The talk concerned a nanobody, a single-domain antibody fragment, aimed at a glyoxalase-like domain-containing protein from the Terrabacteria group. Every structure and every binding outcome described here was computed by a prediction model; none was measured at the bench. Residues were counted straight along each chain, not by an antibody numbering scheme.

Target sequence: MVAFVKSVTFDCAEPLRLATFWAAALGSNVDEDSTDERAWVEPAGWGGPTLWFQPVPEAKTAKNRQHFDLRTMDTVEAEVERLVALGATVTGGDGDLVVMADPEGNEFCVES
Starting nanobody: EVQLVESGGGLVQAGGSLRLSCVASGITLSGRFLAWYRQPPGNERDWVATILRDETYYADSVKGRFTVSRDNAKNTLYLQMNSLEPEDTATYYCWDWNSKIWGQGTLVTVSS

Co-folded model of the target and the binder:
Amino acid sequence: MVAFVKSVTFDCAEPLRLATFWAAALGSNVDEDSTDERAWVEPAGWGGPTLWFQPVPEAKTAKNRQHFDLRTMDTVEAEVERLVALGATVTGGDGDLVVMADPEGNEFCVES
Amino acid sequence: EVQLVESGGGLVQAGGSLRLSCVASGITLSGRFLAWYRQPPGNERDWVATILRDETYYADSVKGRFTVSRDNAKNTLYLQMNSLEPEDTATYYCWDWNSKIWGQGTLVTVSS
Repeated sequence: MVAFVKSVTFDCAEPLRLATFWAAALGSNVDEDSTDERAWVEPAGWGGPTLWFQPVPEAKTAKNRQHFDLRTMDTVEAEVERLVALGATVTGGDGDLVVMADPEGNEFCVES
Repeated sequence: EVQLVESGGGLVQAGGSLRLSCVASGITLSGRFLAWYRQPPGNERDWVATILRDETYYADSVKGRFTVSRDNAKNTLYLQMNSLEPEDTATYYCWDWNSKIWGQGTLVTVSS
């Protein structure tokens, strides 16, 4: 039998804070059993994998070599504005997409 | 109908300063998601800076040297470029995410 992707794990400094960002970003909730020692967000109705958040002592020192591509049904402008209000920052982009970072600097793209 | 026109480019020595302007017609720039990009000779366009409402964001290569701002009364986006380096040599473009319109560009040449 072949394996499947059960979850995506974020190594982070503040699991509850980062889980809170991603839950709000993706229209889901932080699981009520989450703690500062581990947190997770179950996928909303789109069927994606669980997001796990675990604390690590080391800081991020370079760009990630994997990232999410988020698609919005709204305009890219509206979605970026919403994500900034949740704690993301703009870090790049082109005419087709915007590159953003979550509150701990993990890069992701927003496109329509 | 909607146009963005960049100006203020030119030849400057390393360490110098320039202020670029992007004047809009057919749209009001207030509150819009606007960006500056640059295209070095023989290369692809690179993101430089973004303004979203009152928030500003910069590429790492220009942080602390470049400042983006908006003058609503003149319907103009600015890029103040200080401590210019030869690597800043490029054609600079403004971009409006709402209308998906590029300007024609203004050339900045920084000599060593």

In its predicted pose, the starting binder lay across two neighboring pieces of the target. One was a helix, presenting Val76, Glu77, Val80, Glu81 and Val84. The other was a strand running from Thr89 to Asp94, followed by a loop with Gly95 and Asp96, and then Val98. The surface was therefore greasy valines interspersed with acids.

The binder's Phe33, in the first loop (CDR1), nestled against target Glu77, Val80 and Val98. From CDR2, Leu52 and Arg53 met Glu81, Arg53 through a salt bridge, while Tyr57 covered Thr89 and Val90. From CDR3, Trp95 rested on Gly95, and Trp97 spread over Val76, Val98 and the loop between Asp94 and Leu97. Two framework residues helped: Trp47 lay along Val90 to Gly92, and Tyr37 hydrogen-bonded to the backbone of Asp94.

The first mutant carried arginine 32 to tyrosine, in CDR1. The old arginine only grazed the target's Glu77. Computationally, the binder carrying this mutation bound comparably to the best design so far, which at that point was the starting design, and the starting design was kept. Tyr32 made no lasting contact in the model. The likely reason was that this side chain sat at the margin, with little to lose.

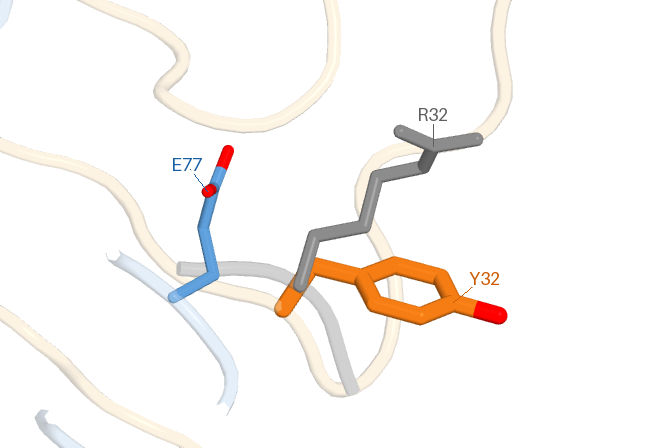
Arginine 32 to tyrosine in the binder, with the old side chain in gray, the new one in orange and the target's Glu77 in blue. These views use one predicted model apiece and draw its polar contacts as dashes; some don't hold up in repeat predictions, and the text doesn't count them.

The next mutant combined three mutations: glutamate 55 to lysine and tyrosine 57 to phenylalanine in CDR2, and asparagine 98 to arginine in CDR3. Glu55 had no lasting contact, Tyr57 covered target Thr89 and Val90, and Asn98 just brushed Glu77. The predicted interaction between the target and this triple variant benefited, and all three mutations were carried forward. Lys55 now lay against Val84, Phe57 reached Val84 as well as its old partners, and the binder's unchanged Leu52 also touched Val84. Arg98 still only brushed Glu77, and Tyr37 lost its hydrogen bond. The gain plausibly came from fuller nonpolar contact around Val84, though the three mutations could not be credited separately.

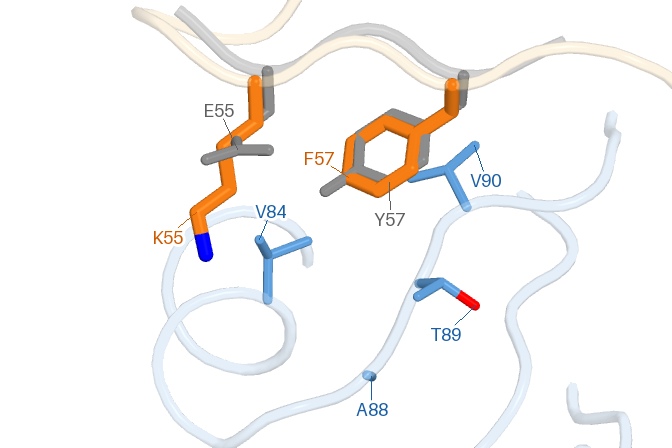
Tyrosine 57 to phenylalanine and glutamate 55 to lysine in the binder, near the target's Val84, Ala88, Thr89 and Val90.

Then came phenylalanine 33 to histidine, in CDR1. Phe33 was pressed against target Glu77, Val80 and Val98. Applied to the best design so far, the mutation was predicted to disfavor binding strongly, so Phe33 stayed. The model could not place this variant reliably, which left no new contacts to read. Histidine is smaller and more polar than phenylalanine, probably a poor exchange beside two valines.

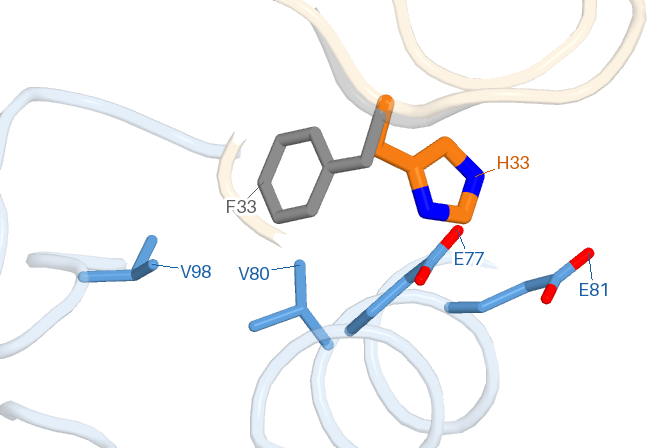
Phenylalanine 33 to histidine, with the variant laid onto the earlier design's pose near the target's Glu77, Val80, Glu81 and Val98.

The next mutant joined arginine 32 to tyrosine, phenylalanine 33 to leucine, and phenylalanine 57 back to tyrosine. Arg32 grazed target Glu77, Phe33 held its place against Glu77, Val80 and Val98, and Phe57 covered Val84, Thr89 and Val90. The predicted grip of this variant on the target loosened greatly, and none of the three was kept. No trustworthy placement emerged. Leucine lacks an aromatic ring and tyrosine adds a polar hydroxyl, so either could have cost nonpolar contact, but the test did not separate them.

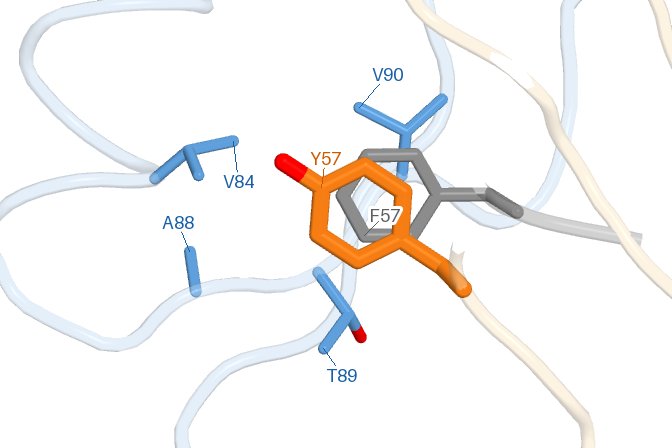
Phenylalanine 57 to tyrosine in the binder, near the target's Val84, Ala88, Thr89 and Val90.

Another triple followed: phenylalanine 33 to tryptophan, phenylalanine 57 to tyrosine, and tryptophan 97 to leucine. The first two positions had the contacts just described. Trp97, in CDR3, spread over target Val76, Asp94, Gly95, Asp96, Leu97 and Val98. Computed for this combination: much weaker binding to the target, and the best design so far was unchanged. The model again offered no dependable pose. Size changed at both 33 and 97, so a misfit was plausible, but its location stayed open.

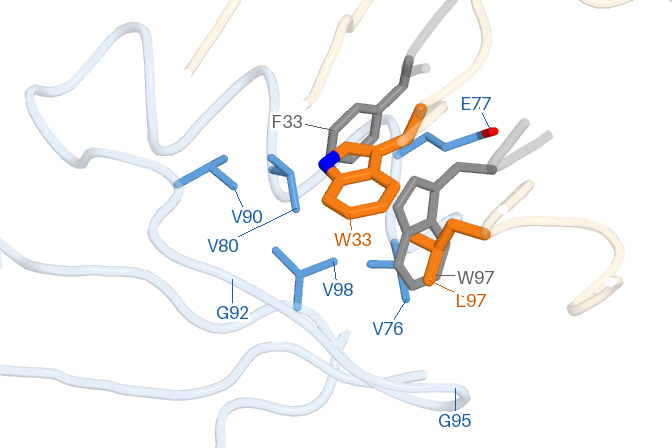
Tryptophan 97 to leucine and phenylalanine 33 to tryptophan in the binder, with the target's Val76, Glu77, Val80, Val90, Gly92, Gly95 and Val98 drawn.

Next, phenylalanine 57 to proline was tried alone. Phe57 sat over target Val84, Thr89 and Val90. The predicted binding verdict with proline 57 in the binder: much worsened. Phe57 was retained. The variant's position was too uncertain to interpret contact by contact. Proline has no aromatic ring and stiffens the backbone, and either property could have hurt.

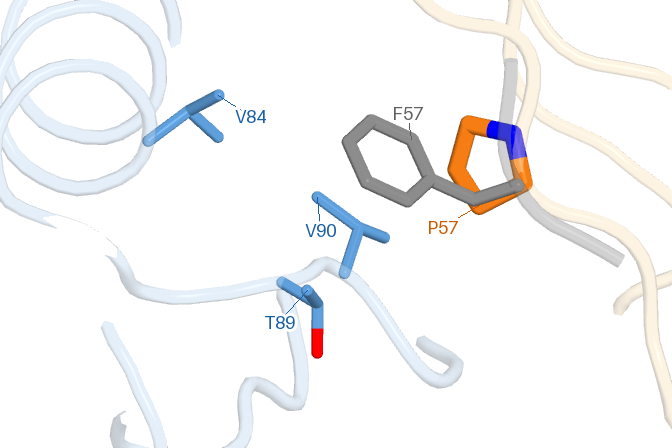
Phenylalanine 57 to proline in the binder, near the target's Val84, Thr89 and Val90.

The following mutant changed leucine 52 to aspartate, in CDR2. Leu52 touched target Glu81 and Val84. Computationally, the binder carrying this mutation bound far less favorably than the best design so far, and Leu52 stayed. No reliable pose came back. Aspartate put a negative charge where the target already had one in Glu81, and like charges repel, which was the probable fault.

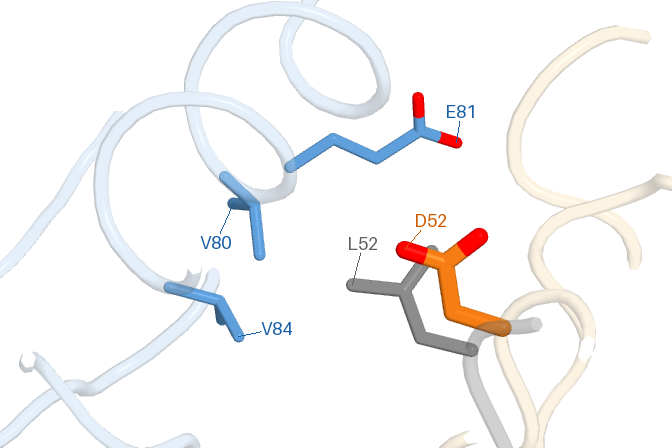
Leucine 52 to aspartate in the binder, near the target's Val80, Glu81 and Val84.

Attention then returned to CDR3, with tryptophan 97 to tyrosine as the only mutation. Trp97 had its broad footprint, from target Val76 across the loop to Val98. The predicted interaction between the target and the tyrosine 97 variant benefited, and Tyr97 was carried forward. Tyr97 itself touched only Val98. Elsewhere, though, the binder's Lys100 formed a salt bridge with Asp96, and Tyr37 regained its hydrogen bond to the backbone of Asp94. A smaller ring may have made room for those polar contacts.

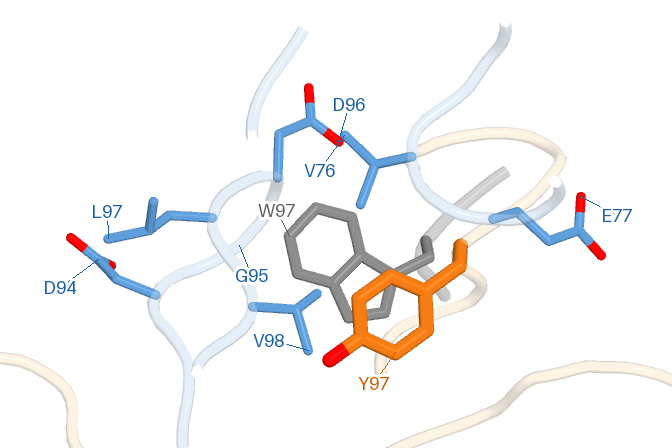
Tryptophan 97 to tyrosine in the binder, with the target's Val76, Glu77, Asp94, Gly95, Asp96, Leu97 and Val98 drawn.

On that background came phenylalanine 57 to alanine, arginine 98 to histidine, and lysine 100 to leucine. Phe57 covered target Val84, Thr89 and Val90; Arg98 now had a salt bridge with Glu77; and Lys100 had one with Asp96. Applied to the best design so far, this combination was predicted to disfavor binding strongly, and all three old residues remained. The variant had no dependable placement. Alanine is much smaller than phenylalanine, and leucine cannot pair with an acid, so more than one loss was likely, in unknown proportions.

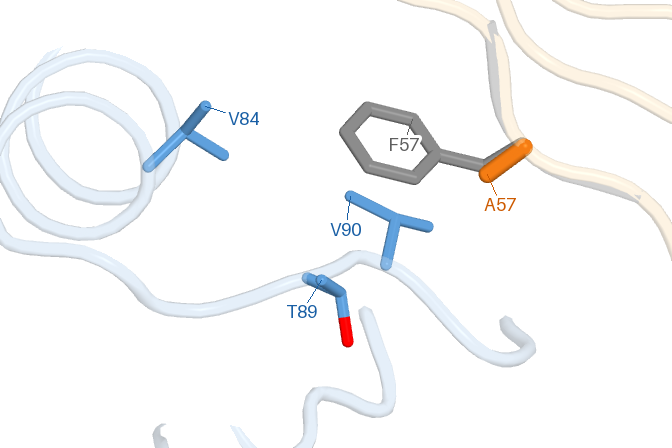
Phenylalanine 57 to alanine, with the variant laid onto the earlier design's pose near the target's Val84, Thr89 and Val90.

Position 57 was next tested alone, phenylalanine to valine. The old ring still rested on target Val84, Thr89 and Val90. The predicted grip of the valine 57 variant on the target loosened greatly, so Phe57 stayed. This time there was a pose to inspect: Val57 kept only Val90. Phe33 gained a backbone hydrogen bond to Glu77 and a contact with Glu81, while Leu52 let go of Glu81. Valine, though greasy, was probably too small to cover the same patch.

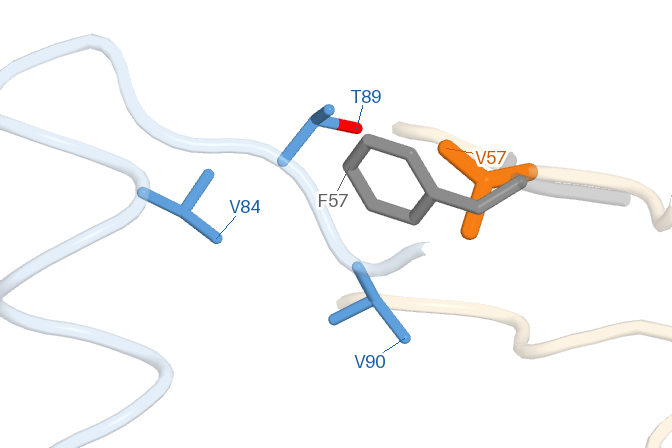
Phenylalanine 57 to valine in the binder, near the target's Val84, Thr89 and Val90.

Then leucine 52 to tyrosine, also alone. Leu52 was touching target Glu81 and Val84. Computed for this mutation: much weaker binding to the target, and Leu52 was kept. Tyr52 stayed against Glu81 and even hydrogen-bonded to it, but contact with Val84 was gone. A bulkier, more polar side chain perhaps fitted less well there, and the added hydrogen bond did not make up for it.

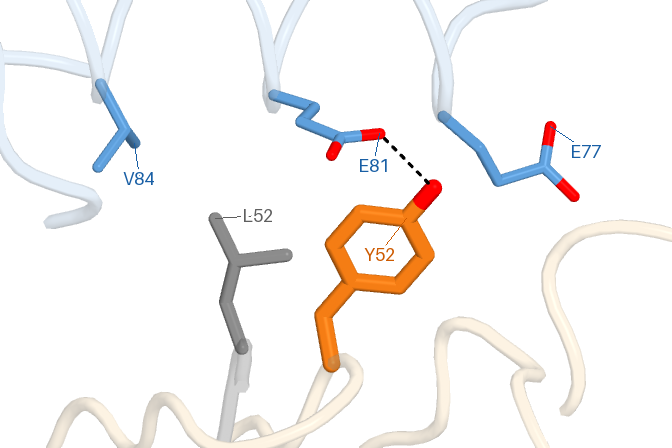
Leucine 52 to tyrosine in the binder, near the target's Glu77, Glu81 and Val84.

The next mutant swapped three greasy residues for other greasy ones: phenylalanine 33 to leucine, leucine 52 to isoleucine, and phenylalanine 57 to leucine. Phe33 met target Glu77 and Val80, Leu52 met Glu81 and Val84, and Phe57 covered Val84, Thr89 and Val90. The predicted binding verdict with all three in the binder: much worsened. None was adopted. The binder settled in a different pose, with Leu33 on Val90, Asp94 and Val98, Ile52 on Glu77 and Gly95, and Leu57 on Glu81. Greasiness alone apparently did not preserve the fit; shape probably mattered too.

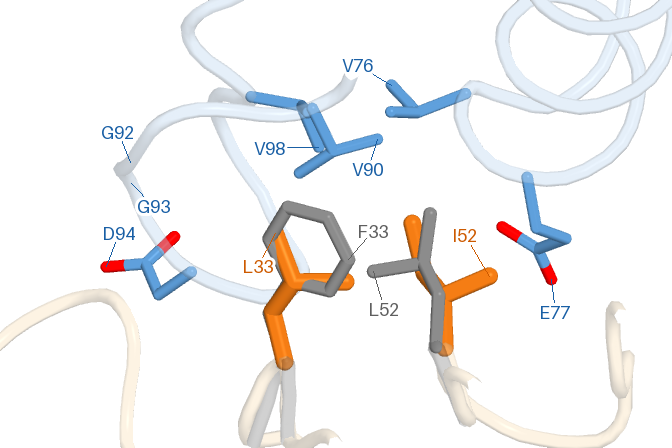
Phenylalanine 33 to leucine and leucine 52 to isoleucine, with the old binder laid onto the new pose near the target's Val76, Glu77, Val90, Gly92, Gly93, Asp94 and Val98.

Leucine 52 to valine, tyrosine 97 to lysine, and lysine 100 to arginine arrived together. Leu52 touched target Glu81 and Val84, Tyr97 touched Val98, and Lys100 held its salt bridge with Asp96. Computationally, the binder carrying these mutations bound far less favorably than the best design so far, which stood unchanged. The model gave no pose firm enough to read. Arginine 100 preserved the positive charge, so a lost charge there was not the explanation; beyond that, the contacts identified no culprit.

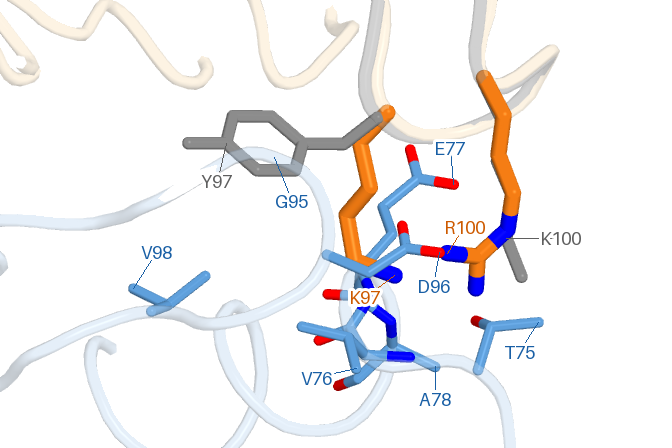
Lysine 100 to arginine and tyrosine 97 to lysine, with the variant laid onto the earlier design's pose near the target's Thr75, Val76, Glu77, Ala78, Gly95, Asp96 and Val98.

Another combination held phenylalanine 33 to tryptophan, arginine 53 to histidine, and phenylalanine 57 to methionine. Phe33 met target Glu77 and Val80, Arg53 had its salt bridge with Glu81, and Phe57 lay over Val84, Thr89 and Val90. The predicted interaction between the target and this variant suffered badly, and the old residues stayed. Its placement was unreliable. Histidine carries a positive charge less dependably than arginine, which may have weakened the pairing with Glu81, but the other two changes were equally open to suspicion.

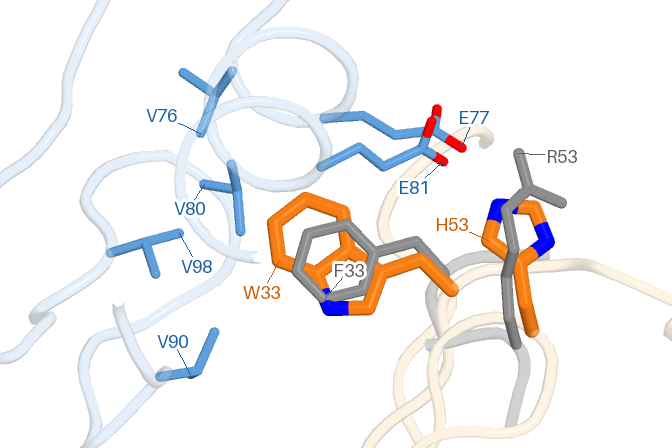
Phenylalanine 33 to tryptophan and arginine 53 to histidine in the binder, near the target's Val76, Glu77, Val80, Glu81, Val90 and Val98.

Next was tyrosine 97 to isoleucine, by itself. Tyr97 touched the target only at Val98. Applied to the best design so far, the mutation was predicted to favor binding strongly, and Ile97 was carried forward. Ile97 sat against Val76, Glu77 and Asp96. Phe33 gained a backbone hydrogen bond to Glu77, and Leu52 traded Val84 for Val80. A compact, greasy side chain plausibly suited the spot beside Val76.

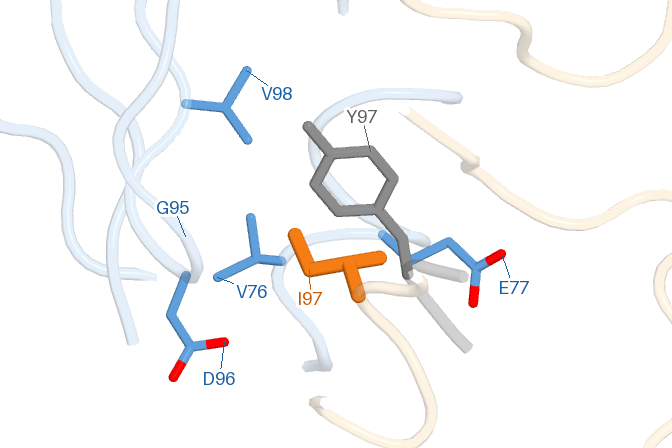
Tyrosine 97 to isoleucine in the binder, near the target's Val76, Glu77, Gly95, Asp96 and Val98.

With isoleucine in place, a triple mutant brought leucine 52 to glutamine, arginine 53 to threonine, and isoleucine 97 to phenylalanine. Leu52 touched target Val80 and Glu81, Arg53 had its salt bridge with Glu81, and Ile97 touched Val76, Glu77 and Asp96. The predicted grip of this variant on the target loosened greatly, and all three were dropped. Gln52 kept only Glu81, Thr53 held nothing consistently, Phe97 moved to Val98, and Phe33 lost Val98. Losing the charge opposite Glu81 probably contributed, alongside the changes at 52 and 97.

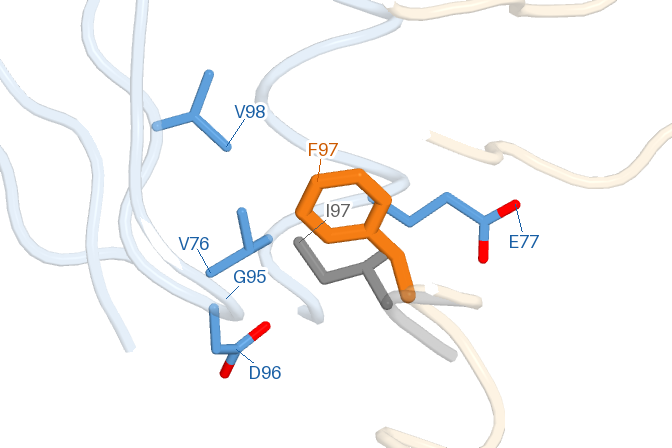
Isoleucine 97 to phenylalanine in the binder, near the target's Val76, Glu77, Gly95, Asp96 and Val98.

Then came phenylalanine 33 to leucine, isoleucine 97 back to tyrosine, and arginine 98 to tyrosine. Phe33 touched target Glu77, Val80 and Val98, with its backbone hydrogen bond to Glu77; Ile97 touched Val76, Glu77 and Asp96; Arg98 had a salt bridge with Glu77. Computed for this combination: weaker binding to the target, a plain loss, and the best design so far held. Leu33 kept the backbone bond but lost Val98, Tyr97 touched only Val98, and Tyr98 merely skimmed Glu77. Arg32 formed a salt bridge with Glu77 instead, perhaps replacing some of the lost charge pairing.

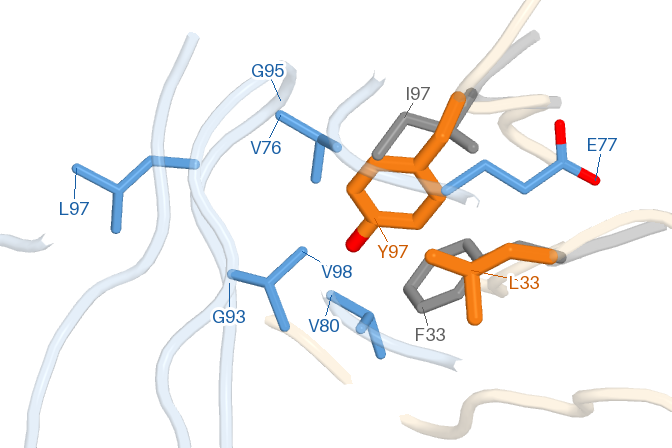
Isoleucine 97 to tyrosine and phenylalanine 33 to leucine in the binder, with the target's Val76, Glu77, Val80, Gly93, Gly95, Leu97 and Val98 drawn.

The last mutant carried arginine 53 to tyrosine, phenylalanine 57 to leucine, and isoleucine 97 to phenylalanine. Arg53 had its salt bridge with target Glu81, Phe57 covered Val84, Thr89 and Val90, and Ile97 met Val76, Glu77 and Asp96. The predicted binding verdict with these three in the binder: much worsened. None was kept, and no dependable pose was available. Tyrosine 53 gave up the positive charge facing Glu81, a likely cost, though not separable from the other two.

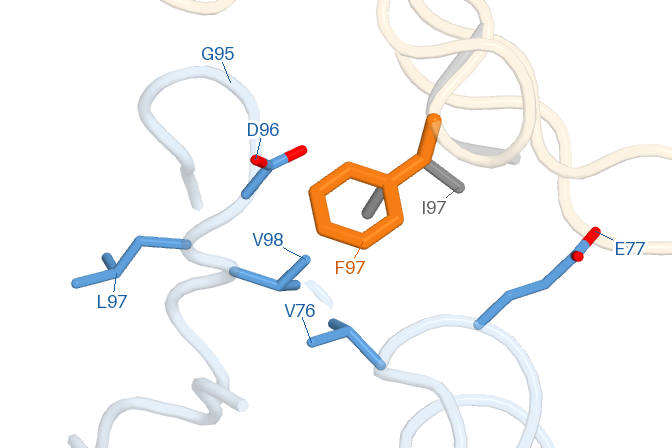
Isoleucine 97 to phenylalanine, with the variant laid onto the earlier design's pose near the target's Val76, Glu77, Gly95, Asp96, Leu97 and Val98.

The overall best was therefore the isoleucine 97 design, which differed from the start by Lys55, Phe57, Ile97 and Arg98 and was predicted to bind far better.

Final nanobody: EVQLVESGGGLVQAGGSLRLSCVASGITLSGRFLAWYRQPPGNERDWVATILRDKTFYADSVKGRFTVSRDNAKNTLYLQMNSLEPEDTATYYCWDIRSKIWGQGTLVTVSS

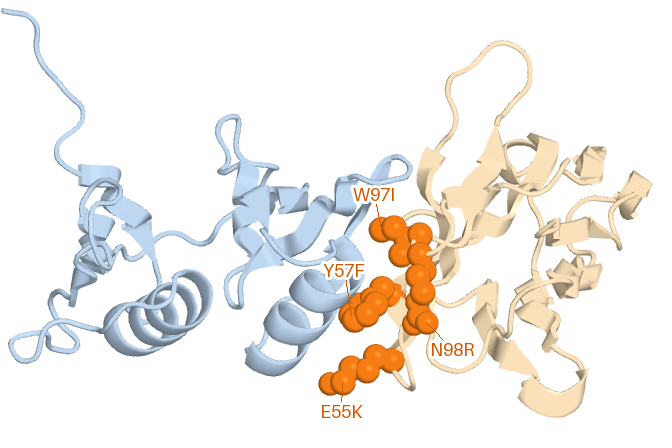
The whole final complex, with the target in pale blue, the binder in pale orange and the side chains that differ from the start as orange spheres.

What, then, did this target want from a binder? The predictions favored nonpolar side chains of particular shapes against the valines, with positive charges facing the acids. At 57, phenylalanine served the patch of Val84, Thr89 and Val90; proline and valine each failed alone, while tyrosine was never compared with it in isolation. At 33, phenylalanine was favored over histidine, and leucine and tryptophan appeared only in losing combinations. At 52, leucine was favored, with aspartate and tyrosine each failing alone.

At 97, single changes favored tyrosine over tryptophan and then isoleucine over tyrosine. Leucine, lysine and phenylalanine were tried there only in company, so their own effects remained unknown. Arg53 opposite Glu81, Arg98 opposite Glu77 and Lys100 opposite Asp96 made sensible charge pairs, but no single mutation tested them. Lys55, beside Val84, came in with two other changes and had the same limit. Position 32 looked tolerant, at least in the starting design. Trp47, Tyr37 and Trp95 were never varied, and their contacts with the strand and the loop after it argued for leaving them alone. The things to avoid, as far as the predictions went, were a negative charge near Glu81, a small or rigid residue at 57, and the assumption that one greasy side chain could stand in for another.